# Substitutions in a minibinder against profilin

The target is profilin.

Target sequence: MAGWNAYIDNLMADGTCQDAAIVGYKDSPSVWAAVPGKSFANITAAEVGVLVGKDRSSFFVNGLTLGGQKCSVIRDSLLVDGEYTMDLRTKSTGGAPTYNITVTMTAKTLVLLMGKEGIHGGMINKKCYEMATHLRRSQY

Starting binder sequence: SERRSLEMYFSFLLLQARQAKRALRRRPRAARRFLRTLIKLYAKAVREASNPARRLPSYRRFKAFAES

This is the structural model for those sequences.
Amino acid sequence: MAGWNAYIDNLMADGTCQDAAIVGYKDSPSVWAAVPGKSFANITAAEVGVLVGKDRSSFFVNGLTLGGQKCSVIRDSLLVDGEYTMDLRTKSTGGAPTYNITVTMTAKTLVLLMGKEGIHGGMINKKCYEMATHLRRSQY
Amino acid sequence: SERRSLEMYFSFLLLQARQAKRALRRRPRAARRFLRTLIKLYAKAVREASNPARRLPSYRRFKAFAES
């Protein structure tokens, strides 16, 4: 989806983020655009199902994965009118750094954004929310 | 469609440019840097479009708006 790659370029342009994706979640879920070679490009339909599913509690206990990247769920308002956001953090092993993630949901898509080391979760949330707001206003 | 998604993206770039221009008084260096980034993003999107330009303003028009 060539036009959707421009949105990825936009999300990545200020240098604060290391990964981004736009994912269709309806019918047959699929990645519409993502940063090449990063985890979000490998998001599966099963992983989308966990994100948009009715069970909103199990992932707080068990975590979830995004393109195989293990994550803890910090806050979930993904299915809440007027919010449509979910904040996560990557899980670390061996003392590796963790990164903040926001997922937002629009009428047809999920927008996912992962910050670089040291980038505050509030900044990632704001960027992701503003993109999702634009897409919703355009009926996406 | 690629055309619809590019038209939507242009609208988003205009929104971002207007927001950055409103920030010029408070944070002029950061706002100008972001405006230059938006000009580059616009140029890239126009270059990569399979069917460019029918409903998109020219690069020159967007650049002039961003720099005004």

All structures and binding outcomes here come from computation, not experiment.

## Round 1: S5V

Computed for S5V: tighter binding to profilin. Ser5, in the binder's first helix, rests against target Gly3 and Trp4; valine keeps both contacts and adds target Tyr7. A nonpolar side chain probably suits these aromatic neighbours better than a hydroxyl does. This variant becomes the reference, the design that subsequent substitutions build on.

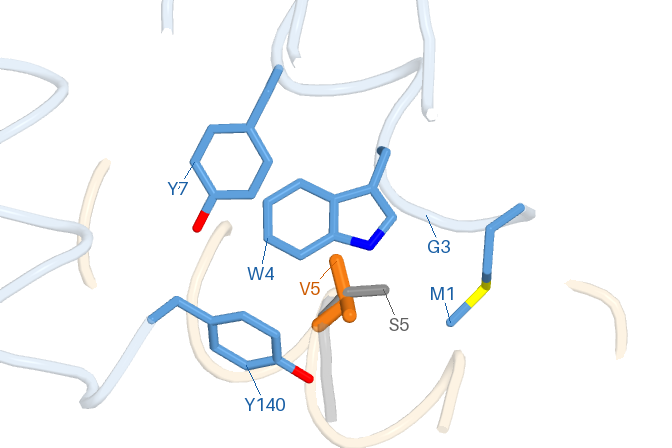
S5V near target Gly3, Trp4, Tyr7 and Tyr140, with the old side chain gray, the new one orange and target residues blue. These views use one predicted model apiece and draw its polar contacts as dashes; the discussion ignores those that don't recur across predictions.

## Round 2: E2M and F12N

The E2M/F12N variant's predicted grip is far looser than the reference's. Binder Glu2 originally touches target Ala2, and binder Phe12 lies against target Tyr7, Asn10, Met131 and His134. The variant cannot be placed reliably. Losing the ring is a plausible cause, though neither substitution is tested alone.

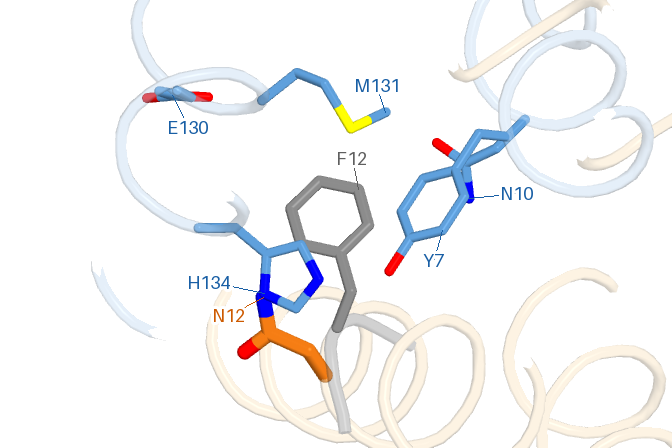
F12N laid onto the reference pose, beside target Tyr7, Asn10, Met131 and His134.

## Round 3: L6N and Y9L

The L6N/Y9L variant is dropped; it is predicted to bind worse. Binder Asn6 only grazes target Gly3, where leucine made firm contact. Binder Leu9 still meets target Ala6 and Tyr7, but loses tyrosine's packing against Asn10 and its hydrogen bond to the Ala6 backbone. Either position could be responsible.

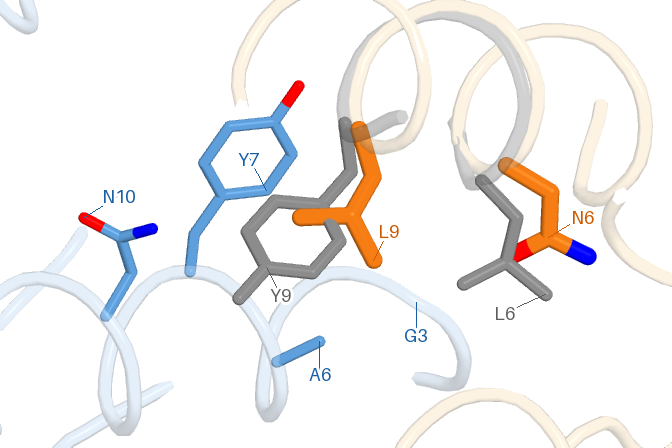
Y9L and L6N beside target Gly3, Ala6, Tyr7 and Asn10.

## Round 4: R4Y and F12Q

Together, R4Y and F12Q severely compromise predicted affinity. Binder Arg4 hydrogen-bonds to the backbone of target Ser138 and touches Tyr140, whereas tyrosine finds no lasting partner. The binder shifts, leaving its Gln12 brushing target Phe60 and Asp76, away from the patch phenylalanine covered. Again, a polar residue at position 12 accompanies a large loss.

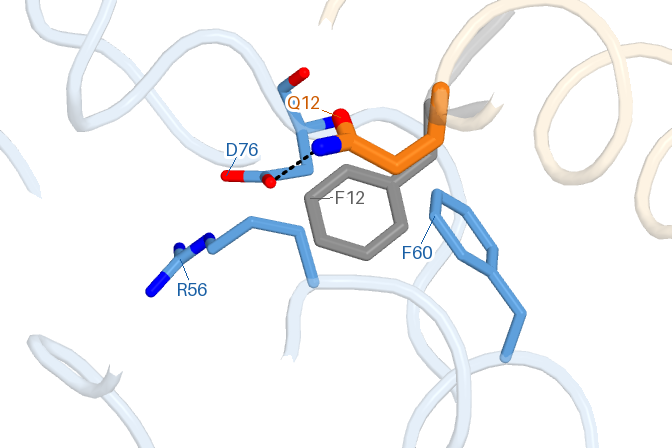
F12Q near target Arg56, Phe60 and Asp76, with the old binder laid onto the new pose.

## Round 5: M8I and A45M

In the model, M8I with A45M renders the binder stickier toward profilin. Binder Ile8 retains methionine's contacts with target His134, Ser138 and Tyr140, while Met45, in the binder's second helix, settles against target Ala6, which alanine hardly reached. Binder Val5 gains contact with target Tyr140 and a backbone hydrogen bond to Tyr7, and binder Ser11 now hydrogen-bonds to target His134. The first helix may be better seated. Both substitutions enter the reference.

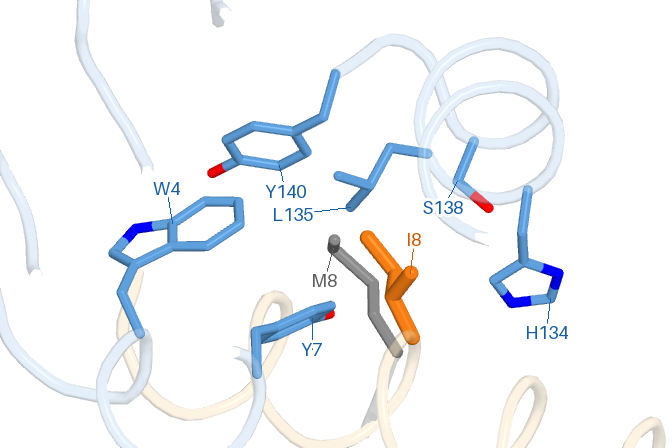
M8I among target Trp4, Tyr7, His134, Leu135, Ser138 and Tyr140.

## Round 6: R4I and V5L

Computed for R4I with V5L: essentially unaltered binding. Binder Leu5 reproduces valine's contacts, while Ile4 gives up the hydrogen bond to target Ser138. Elsewhere, binder Leu15 gains target His134 and binder Glu2 loses target Ala2. The arginine's hydrogen bond appears dispensable, and the reference stands.

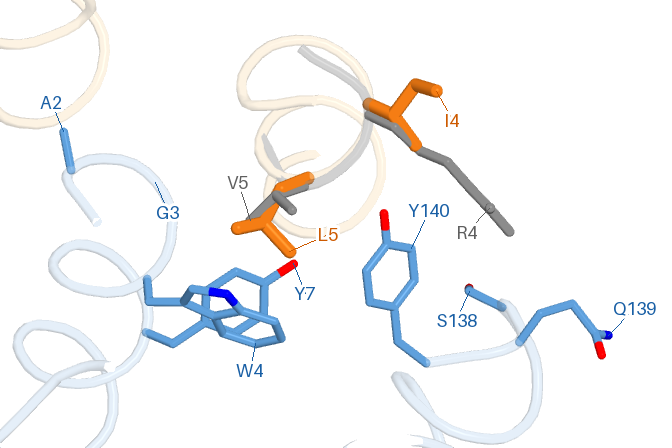
V5L and R4I near target Gly3, Trp4, Tyr7, Ser138 and Tyr140.

## Round 7: L6N and L41Y

The L6N/L41Y variant's modelled grip is much looser than before. In the reference, binder Leu6 covers target Gly3, and binder Leu41 sits against target Asp9, Asn10 and Ala13. No dependable arrangement emerges for the variant. Tyrosine may crowd that target helix, but L6N also accompanies the loss in round 3, so the blame is unresolved.

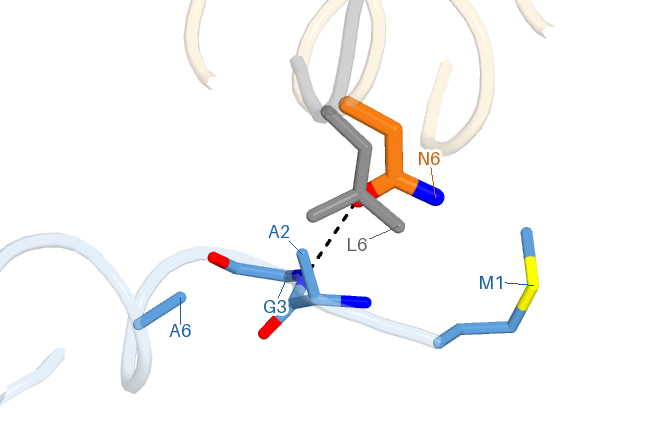
L6N near target Met1, Ala2, Gly3 and Ala6.

## Round 8: R4W and F12Y

The R4W/F12Y variant brings no predicted gain or loss. Binder Tyr12 preserves the ring's contacts with target Asn10, Glu130, Met131 and His134, adding a hydrogen bond to the Met131 backbone. Binder Trp4 loses the bond to target Ser138 and finds no replacement. Either ring seems acceptable at position 12; neither substitution is kept.

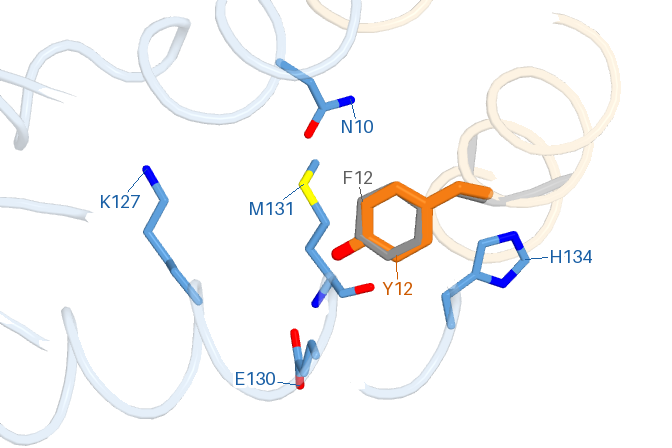
F12Y beside target Asn10, Glu130, Met131 and His134.

## Round 9: Q16Y

The Q16Y substitution sharply compromises computed affinity. Binder Gln16 hydrogen-bonds to target Asn10, and with tyrosine there the complex has no trustworthy pose. The bulky, rigid ring may not fit where the flexible amide does, although the contacts cannot confirm this.

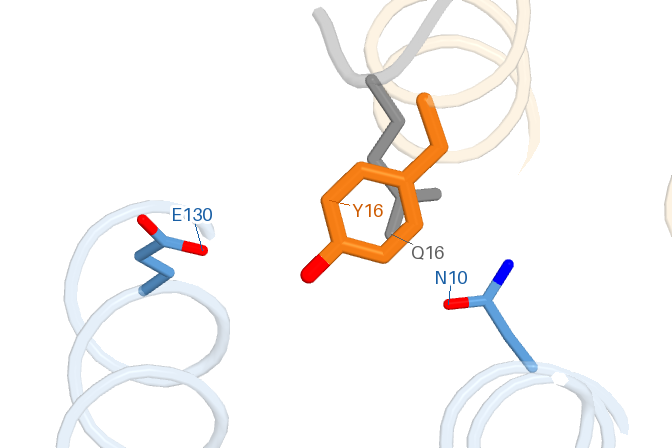
Q16Y near target Asn10 and Glu130.

## Round 10: F12I and K44M

F12I with K44M is predicted to make the binder less sticky. Binder Ile12 touches target Tyr7 and His134 but misses Asn10, Glu130 and Met131, and the hydrogen bonds from binder positions 8, 11 and 12 to His134 disappear. Binder Met44 stays against target Asp9 without lysine's salt bridge. The missing ring, the missing charge or both could matter.

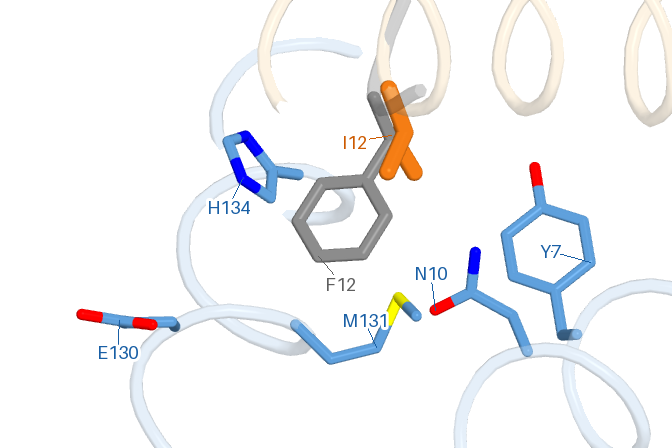
F12I beside target Tyr7, Asn10, Glu130, Met131 and His134.

## Round 11: M45A and R55Y

Computed for M45A with R55Y: tighter binding. Restoring binder Ala45 gives up most of the contact with target Ala6, and position 55, in the binder's third helix, has no persistent target partner as either residue. The contacts do not explain the gain, though Met45 is evidently unnecessary here. This variant becomes the reference.

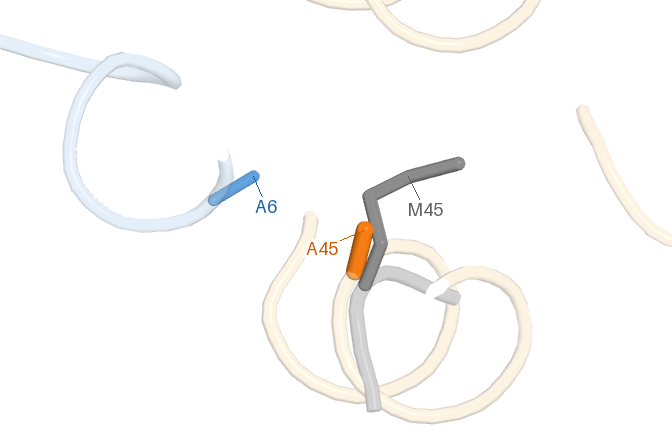
M45A beside target Ala6.

## Round 12: L24I and A49S

The L24I/A49S variant's expected grip is no tighter or looser than before. Binder position 24, in the first helix, and position 49, in a loop, remain off the interface. The reference is unchanged.

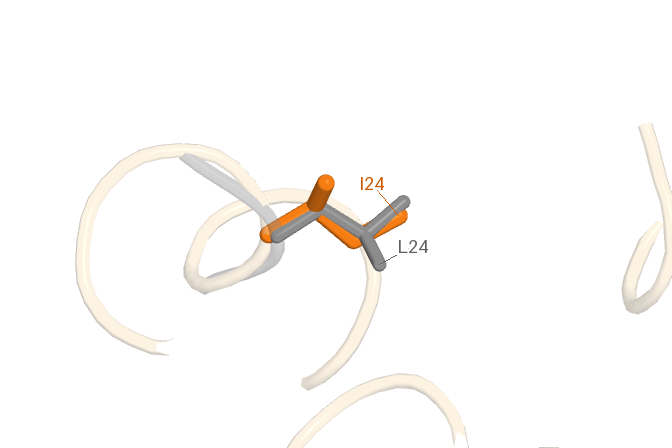
L24I, with no target residue close enough to draw.

## Round 13: V5A and E48R

The V5A/E48R variant comes out about even in predicted binding. Binder Ala5 keeps target Gly3 and Trp4 but no longer packs against Tyr7 or Tyr140. Binder Arg48 replaces a like-charge pairing with target Asp9 by a salt bridge. The effects may cancel, or both may be small. Neither substitution is retained.

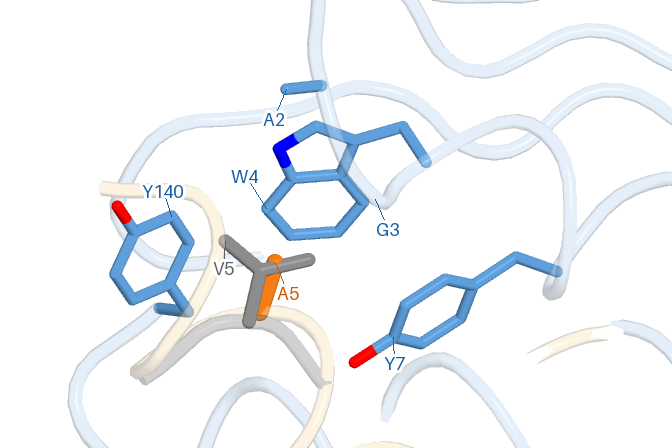
V5A near target Gly3, Trp4, Tyr7 and Tyr140.

## Round 14: A31S

The A31S substitution spares predicted affinity. Neither side chain at this position in the binder's second helix engages profilin, so the reference stays.

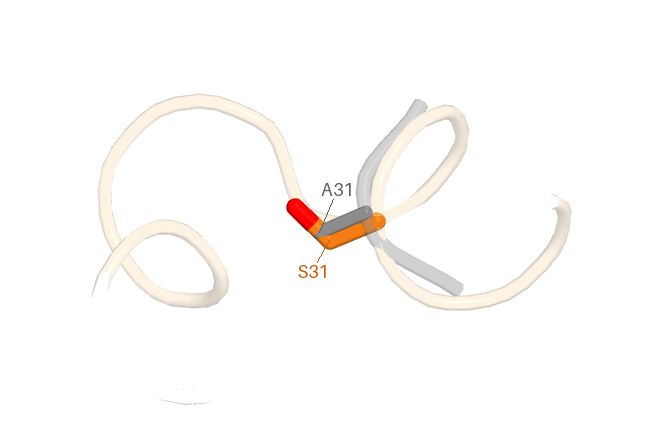
A31S, with no target residue within drawing range.

## Round 15: R3A and R25G

In the model, R3A with R25G leaves the binder no more or less sticky. Neither first-helix arginine holds onto profilin, nor do their replacements. Their charges seem unimportant to the interface, and the variant is set aside.

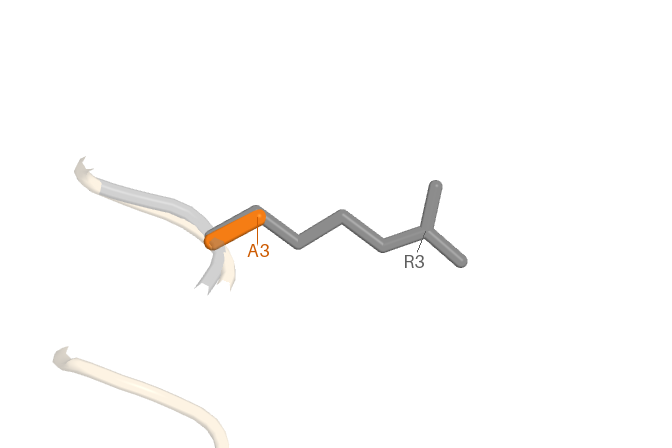
R3A, with no target residue near enough to show.

## Round 16: L15Y and E48N

Computed for L15Y with E48N: binding much as before. Binder position 15 trades a glancing contact with target His134 for one with Glu130. Binder Asn48 removes the negative charge near target Asp9 without evident benefit, suggesting that this repulsion costs little. The reference holds.

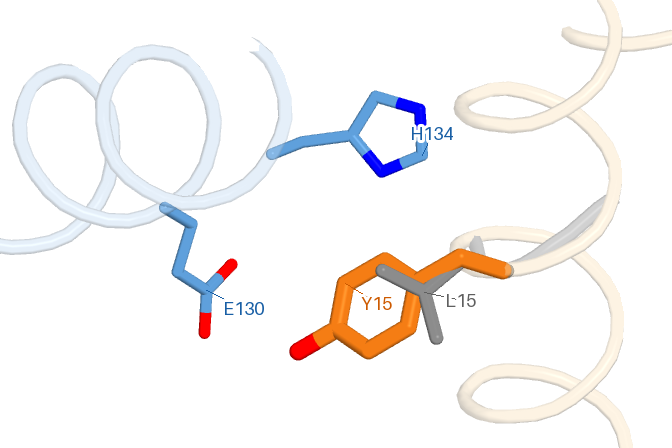
L15Y near target Glu130 and His134.

## Round 17: Y9F

The Y9F variant's predicted grip roughly matches the reference's. Binder Phe9 loses the hydrogen bond to the backbone of target Ala6 but still lies against Ala6, Tyr7 and Asn10. The ring therefore probably matters more than the hydroxyl. The reference keeps Tyr9.

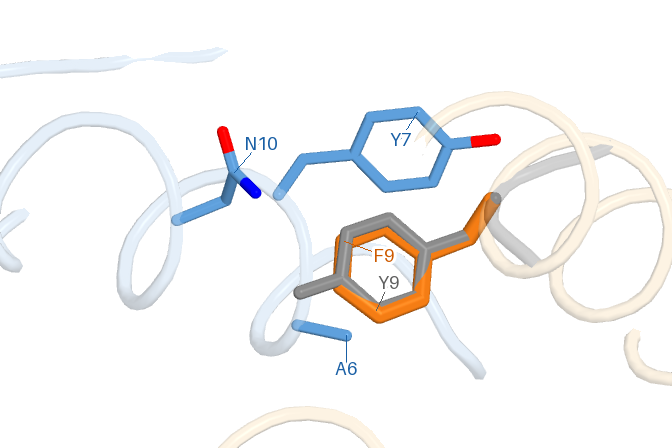
Y9F beside target Ala6, Tyr7 and Asn10.

## Round 18: I8V and Q16L

The I8V/Q16L variant shows no computed gain or loss and is not kept. Binder Val8 preserves isoleucine's contacts, while Leu16 merely skims target Asn10, without a hydrogen bond. Packing also lapses between binder Val5 and target Tyr7, and between binder Phe12 and target Asn10. This tolerance suggests that round 9 reflects tyrosine's bulk more than the missing bond.

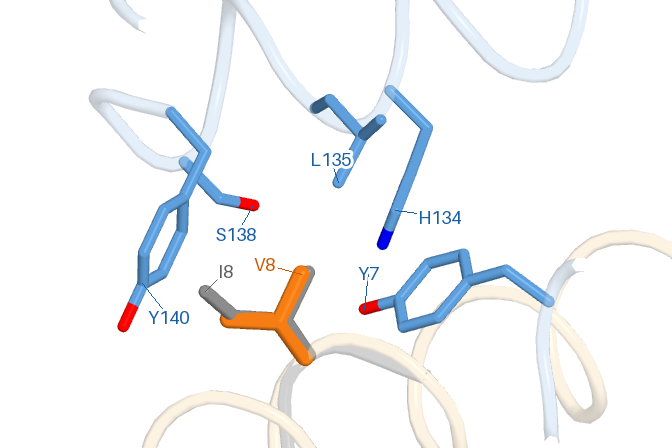
I8V among target Tyr7, His134, Leu135, Ser138 and Tyr140.

## Round 19: V5W and I8L

Together, V5W and I8L compromise predicted affinity. Binder Trp5 touches target Trp4 and Tyr140 but loses Gly3 and Tyr7, while binder Leu8 adds packing against target His134. Binder Glu2, Arg4 and Leu6 all lose their contacts, so the large indole may push this end of the helix away, though its effect is not isolated.

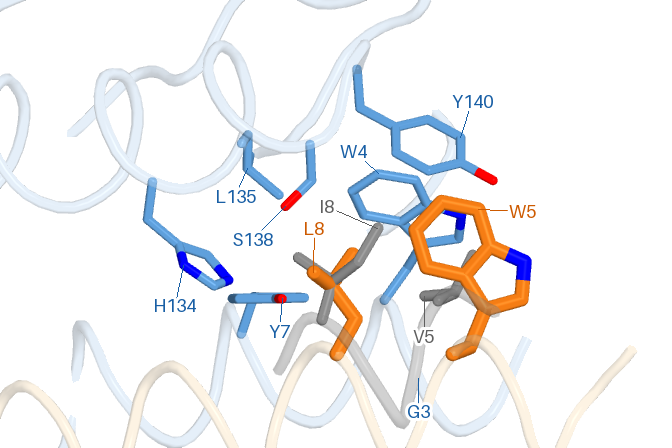
I8L and V5W near target Gly3, Trp4, Tyr7, His134, Ser138 and Tyr140.

## The resulting design and what profilin favors

The best design comes from round 11. It carries S5V, M8I and R55Y, has a confidently modelled interface, and is predicted to bind far better than the start.

Final binder sequence: SERRVLEIYFSFLLLQARQAKRALRRRPRAARRFLRTLIKLYAKAVREASNPARYLPSYRRFKAFAES

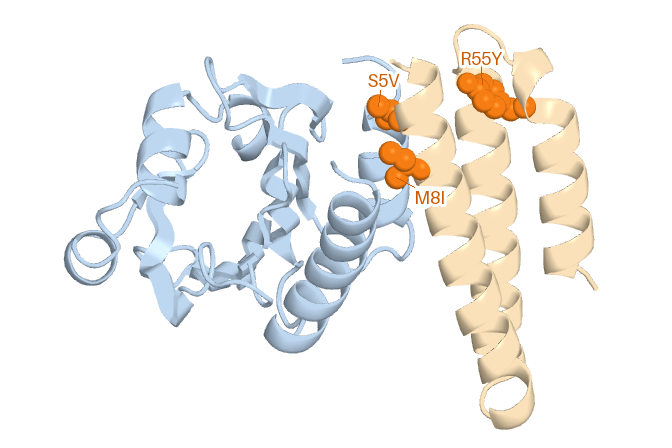
The final complex, with profilin pale blue, the binder pale orange and side chains that differ from the start as orange spheres.

The predictions favor a first helix that lays nonpolar side chains across profilin's two terminal helices. Binder position 5 suits a modest aliphatic residue beside target Trp4 and Tyr7, and valine there is the only gain traced to a single substitution. Position 8 accepts isoleucine or valine against target Ser138 and Tyr140. Positions 9 and 12 fare best with phenylalanine or tyrosine, the first covering target Ala6, Tyr7 and Asn10, the second reaching Met131 and His134.

In the binder's second helix, the predictions support keeping Leu41 and Lys44 near target Asp9, although each is changed only alongside another residue. Binder Tyr55 accompanies a gain for no visible reason.

They disfavor tyrosine at binder position 16 and, on evidence from paired substitutions, nonaromatic residues at 12, tryptophan at 5 and asparagine at 6. Side-chain hydrogen bonds from positions 4, 9 and 16 each appear expendable, so well-fitted packing seems to count for more than any one of those polar contacts.